The target is the PRC barrel domain of ribosome maturation factor RimM from Lactobacillus johnsonii: EGSYYFKDILNCPVYDAETGEKLGVLENIETPGANDIWEIKPEKGKSFWIPNIESVVKKVDLANKRIEVTLLEGL

The starting nanobody, numbered sequentially along its chain, is: QVQLAESGGGLVQPGGSLRLSCSASGGYFYVLTMGWYRQAPGKQRELVASISSYYREKTNYADSVKGRFTISRDNVEKRVYLEMNNLKPEDTAVYYCNARFLESEYWGQGTQVTVSS

Predicted complex (target, then binder):
């Protein structure tokens, strides 16, 4: 299911679900096990990775090209 | 799942330096918070240094090692390093690599560091 849609969500803009701030675009996905991990590339600065889990990835709206995430410190 | 292996321990004189290395395999490296703990004989295991890669990279150090130890991460080689400078006898311990992801915690087997004249 997830691998079936990888190409559809790559390069999709990613936003902070609480503030609405654009964090970057989804640049890469790795599937090392049960959870995907997603690379977010900001317009400026280093990429960072997030886990694709319900507490982090809040919304994937393919029609509007919008991904919303909540960033958790200290995981 | 995640597997950690330490190297670089040994015997060194006070004031000397060592570099510990921890390799990580089994996936999830880019979202792990990794660190080094140490346990001296008769003492509880204690955090020495940690480095997170979730969101923004952040390092933390135990007060006893600040200014002398440096943790770093190599995302290409999937390794974490602990550079230990100006070593003291009280740094003698088994050093363990640690990784955390969600509710899971992973440990290496440990590497002995002995600081003695």
């Amino acid at each position: 299911e997830g691998s079936y849609y990888f190409k559809d969500i790559l390069n999709c803009p990613v936003y902070d679900a609480e503030t609405g701030e654009k964090l970057g675009v989804l640049e890469n996905i790795e599937t090392p096990g049960a959870n995907d991990i997603w690379e977010i590339k900001p317009e400026k600065g280093k990429s960072f990775w997030i886990p694709n889990i319900e507490s982090v990835v809040k919304k994937v709206d393919l029609a509007n090209k919008r991904i919303e995430v909540t960033l958790l410190e200290g995981l | 799942q995640v597997q950690l292996a330490e190297s670089g321990g040994g015997l060194v004189q006070p004031g000397g330096s060592l570099r510990l290395s921890c390799s990580a395999s089994g996936g999830y490296f880019y979202v792990l918070t990794m660190g080094w703990y140490r346990q001296a004989p008769g003492k509880q295991r204690e955090l020495v240094a940690s480095i997170s890669s979730y969101y923004r990279e952040k390092t933390n150090y135990a007060d006893s090692v600040k200014g002398r130890f440096t943790i770093s991460r190599d995302n290409v080689e999937k390794r974490v390093y602990l550079e230990m400078n100006n070593l003291k006898p009280e740094d003698t311990a088994v050093y363990y690599c640690n990784a955390r992801f969600l509710e899971s915690e992973y440990w290496g087997q440990g590497t002995q560091v002995t600081v003695s004249s």

All structures and effects here come from computation, not experiment.

Should a candidate with the nanobody replacements Y28L, Y54I and R100I take priority? No, predicted binding falls against the reference, the best design so far and for now the starting one. In CDR1, Y28 lay against target P32, N35 and I37 and hydrogen-bonded to that loop's backbone. In CDR2, Y54 rested on target I50, P51, L71, L72 and L75, while R100 in CDR3 had no lasting contact. The candidate has no reliable placement, perhaps because leucine and isoleucine lack tyrosine's ring and hydroxyl.

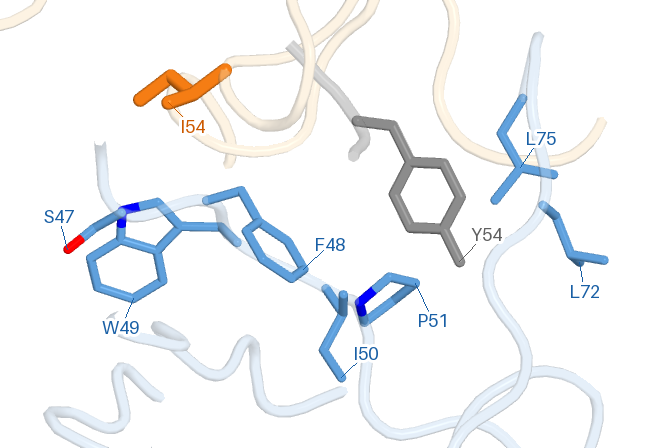
Y54I, overlaid on the reference pose near target I50, P51 and L75, with the old side chain gray, the new one orange and target residues blue. Only one of the repeated predictions is pictured each time, with dashes for its possible hydrogen bonds; the text goes by what most predictions agree on, which may be fewer bonds.

Is binding enhanced by Y28P, Y54N and Y55T? No, it is predicted to be greatly diminished, and the pose becomes uncertain. Besides the same two tyrosines, this removes Y55 from target F48 and L71. Small polar side chains are probably poor cover for such a greasy surface.

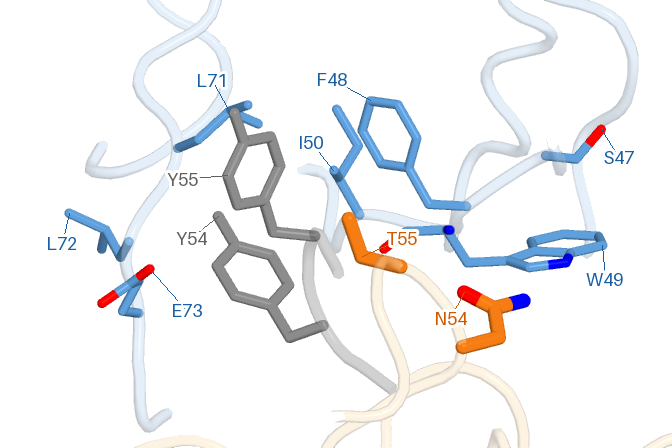
Y54N and Y55T, overlaid on the reference pose near target F48, I50 and L71.

How does predicted affinity change with Y30Q and Y55R? It falls sharply. Y30 in CDR1 sat against target E30, I37 and W49, and Y55 against F48 and L71. Both rings give way to flexible polar chains, and with no dependable pose, neither replacement can be singled out.

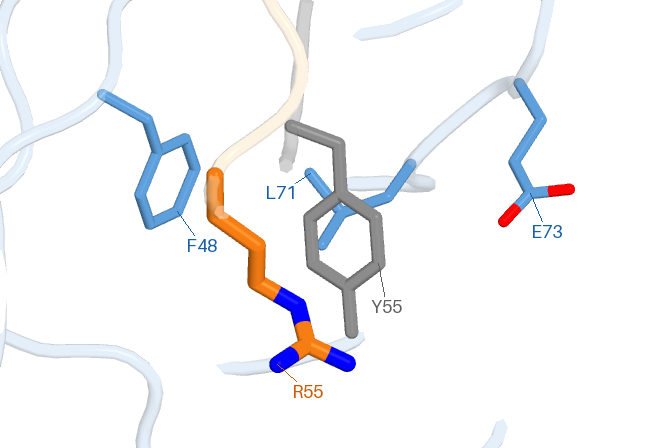
Y55R, overlaid on the reference pose near target F48 and L71.

Would Y28P with Y30G be worth prioritizing? No, predicted binding drops steeply, again without a trustworthy pose. Proline and glycine cannot reproduce the tyrosines' coverage of target I37 and its surroundings, and both may reshape CDR1.

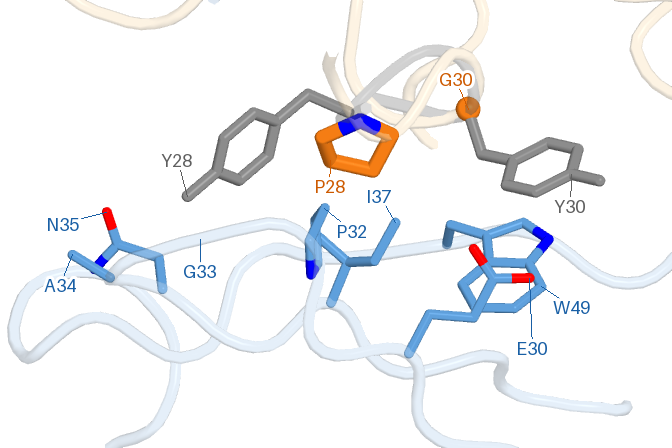
Y28P and Y30G, overlaid on the reference pose near target P32, I37 and W49.

Does combining Y30Q, Y54G and Y55R enhance binding? Yes, modelled binding is enhanced, and this candidate becomes the reference. Q30 keeps the contacts with target I37 and W49 and hydrogen-bonds to target E30. R55 still lies along target F48 and L71, and its charged tip forms a salt bridge with E21. G54 only grazes target F48 and W49, and the nanobody's T33 loses its backbone hydrogen bond to target L75.

Y30Q and Y55R fared badly without Y54G, so the glycine makes the difference in this setting. Less bulk or a more flexible backbone may let the other two settle into place.

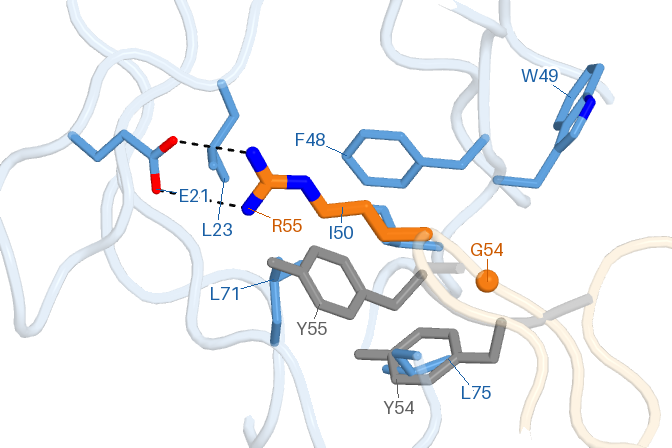
Y54G and Y55R near target E21, F48, W49 and L71.

What happens to predicted affinity with M34L and S52T? It rises, and both are carried into a new reference. In CDR2, S52 only brushed target G74, whereas T52, with its extra methyl group, rests against it. Position 34 in CDR1 has no lasting target contact either way, and the nanobody's V31 loses contact with target P51. The closer fit at G74 may help, but the replacements were not tried separately.

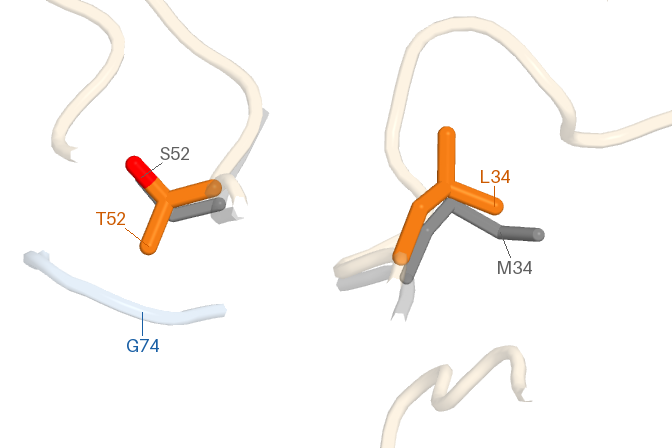
S52T and M34L, with target G74.

Does a candidate with Y28A, V31A and T52L deserve priority? No, predicted binding falls a long way, and no convincing pose emerges. Alanine strips away Y28's loop contacts and shortens V31, which touched the hydrophobic target residues I37, W49 and I50. Leucine may also be too large for T52's place against target G74.

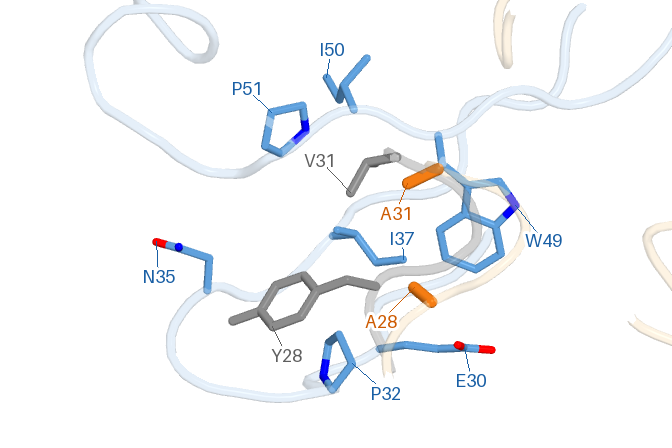
Y28A and V31A near target P32, I37, W49 and I50.

Is binding strengthened by L32S, S50N and S53A? Yes, the prediction improves, and the reference takes on all three. Nanobody positions 32 in CDR1 and 50 in CDR2 make no lasting target contact before or after. A53 gives up serine's hydrogen bond to the backbone of target L75 and only skims that residue. These contacts do not explain the gain. The effect may be indirect, since V31 regains target P51 and framework K78 forms a salt bridge with target E30.

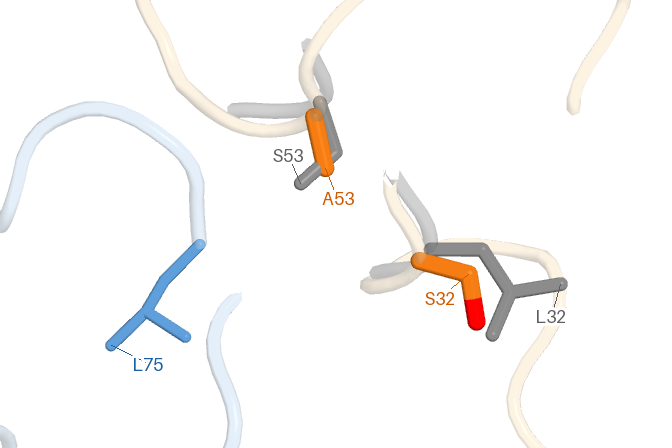
S53A and L32S, with target L75.

Where does predicted affinity go with G54L and R55K? It falls steeply. L54 reaches target L71, L72 and E73, but K55 keeps only F48, losing arginine's contact with L71 and its salt bridge to E21. Although Y28 gains a hydrogen bond to target G33, the nanobody's T33 and T52 let go of target G74, and the K78 bridge disappears. Keeping a positive charge at 55 is not enough here.

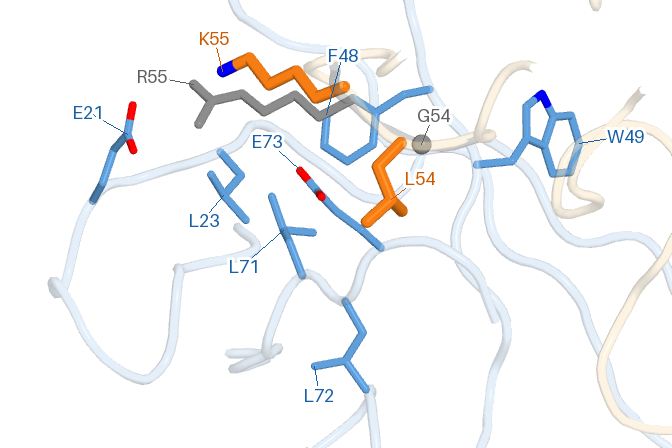
R55K and G54L near target E21, F48, L71 and E73.

Should Q30Y with G54F move up the queue? No, predicted binding is far weaker. Y30 still touches target I37 and W49, but the hydrogen bond to target E30 is lost, as is K78's bridge to it. F54 finds target P51 and L75, yet that added hydrophobic contact apparently does not compensate.

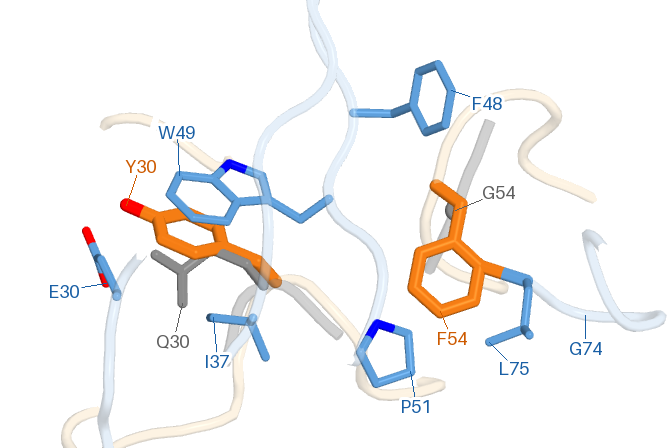
G54F and Q30Y near target E30, W49, P51 and L75.

Do T52S and G54F enhance binding? No, computed binding is diminished. S52 stays against target G74, F54 meets target L72 and L75, and Y28 gains a hydrogen bond to target G33. The K78 bridge again vanishes, this time with Q30 intact, suggesting that bulk at 54 may disturb distant contacts.

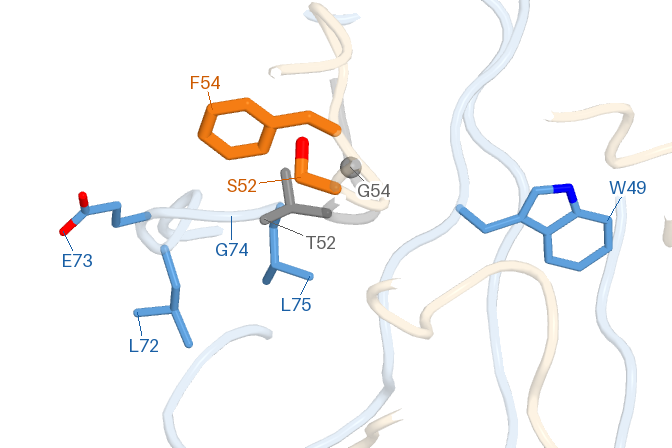
G54F and T52S near target L72, G74 and L75.

What do Y28H and T33Y do to predicted affinity? They lower it greatly. The smaller H28 retains target P32 and N35 but loses G33, I37 and the hydrogen bond to the A34 backbone. In CDR1, T33 was hydrogen-bonded to the backbone of target G74, which Y33 scarcely reaches. Both sites seem to depend on a polar group at the right distance.

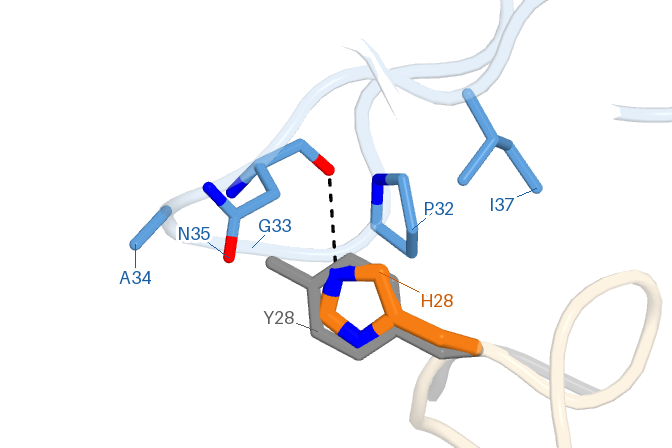
Y28H near target P32, A34, N35 and I37.

Is a candidate with Y28W, Q30F and G54L one to make first? No, predicted binding falls heavily, and its placement is unresolved. Tryptophan lacks Y28's hydroxyl, phenylalanine cannot hydrogen-bond to target E30 as Q30 did, and leucine adds bulk at 54. Larger, greasier side chains do not guarantee a better fit.

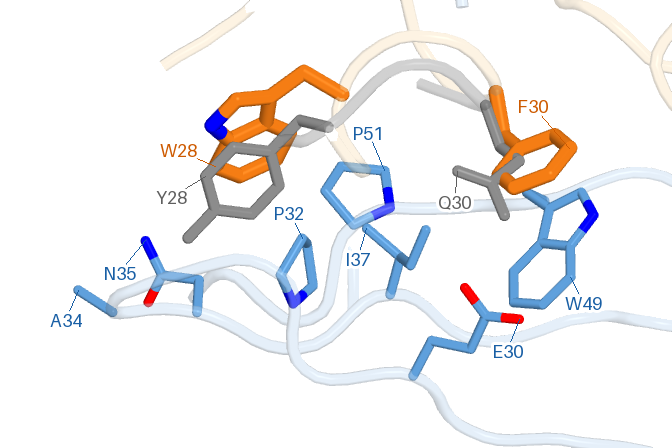
Y28W and Q30F near target E30, P32, I37 and W49.

Is binding improved by Y28N, K58R and L102S? No, it is predicted to be much diminished. Y28 held the target loop around N35, K58 in CDR2 formed a salt bridge with target E73, and L102 in CDR3 lightly touched target N35, I53 and L75. None of the new residues keeps a lasting contact. The pose shifts and T33 loses its bond to target G74, so blame is hard to assign.

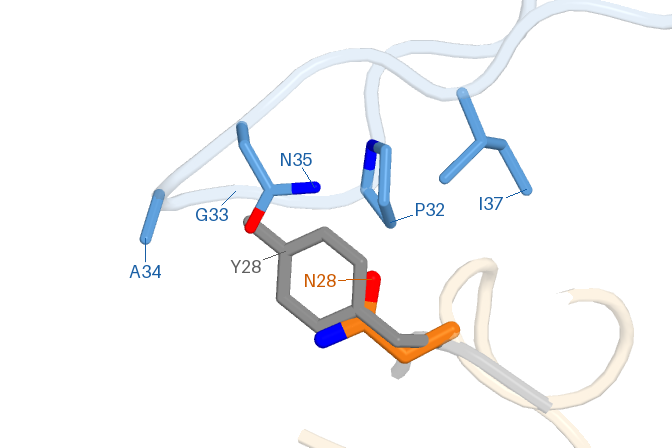
Y28N near target P32, N35 and I37.

How does predicted affinity respond to T33E, T52S and G54Y? It drops sharply as the pose moves. Y54 lies against target E73, G74 and L75 and hydrogen-bonds to the E73 backbone, but E33 and S52 lose the threonines' hold on G74. Glutamate may also be unwelcome near this acidic stretch of the target.

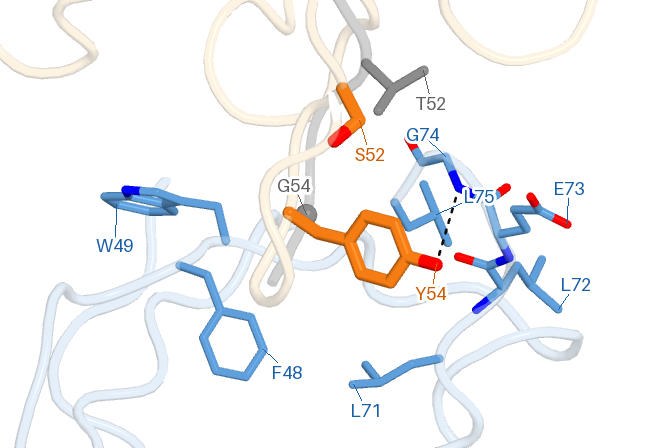
G54Y and T52S near target E73, G74 and L75.

Should A53S with G54S be prioritized? No, predicted binding falls. The light contact at nanobody position 53 moves from target L75 to W49, and S54 gains a hydrogen bond to target E73. The contacts leave the decline unexplained, though glycine's backbone freedom may matter more than the new bond.

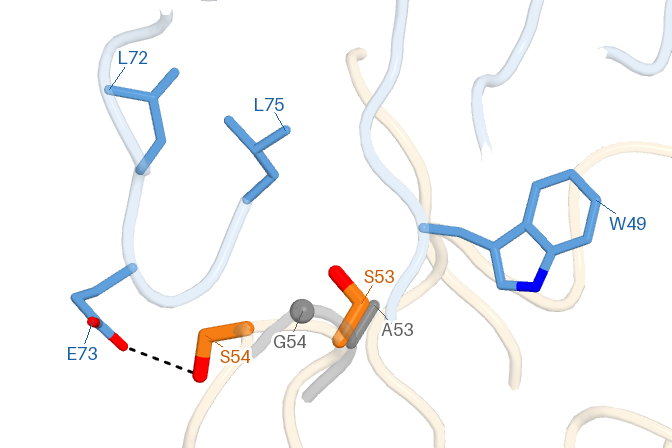
G54S and A53S near target W49, E73 and L75.

The best design overall is the last reference, carrying Y30Q, L32S, M34L, S50N, S52T, S53A, Y54G and Y55R. It has a confidently modelled interface and is predicted to bind far better than the start. Its sequence is: QVQLAESGGGLVQPGGSLRLSCSASGGYFQVSTLGWYRQAPGKQRELVANITAGRREKTNYADSVKGRFTISRDNVEKRVYLEMNNLKPEDTAVYYCNARFLESEYWGQGTQVTVSS

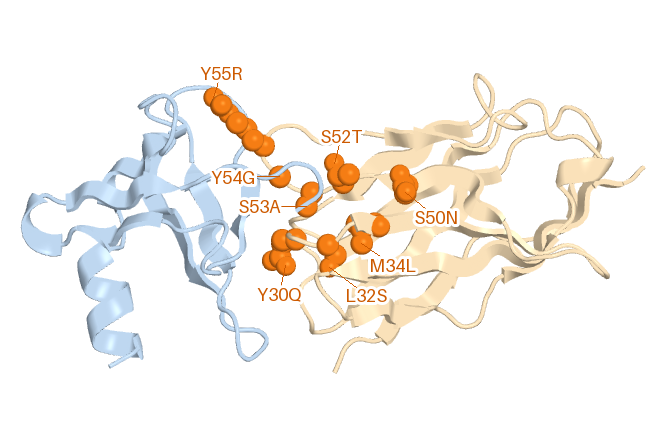
The final complex, with the target pale blue, the nanobody pale orange and side chains that differ from the start as orange spheres.

The predictions favor a binder that covers this target's hydrophobic strands and pairs with the charges around them. In CDR1, that means tyrosine at 28 for the target's P32 to N35 loop, glutamine at 30 for target E30, and valine at 31 against target I37, W49, I50 and P51, with F101 in CDR3 also meeting P51. Compact threonines at 33 and 52 suit target G74. Arginine at 55, alongside glycine at 54, spans target F48 and L71 to reach E21. Further salt bridges join the binder's E57, K58 and K78 to target K46, E73 and E30, respectively.

The predictions argue against replacing Y28, putting large side chains at 33 or 52, or giving position 54 any side chain once Q30 and R55 are present. Since every candidate combined replacements, these preferences are firmer as a set than one by one.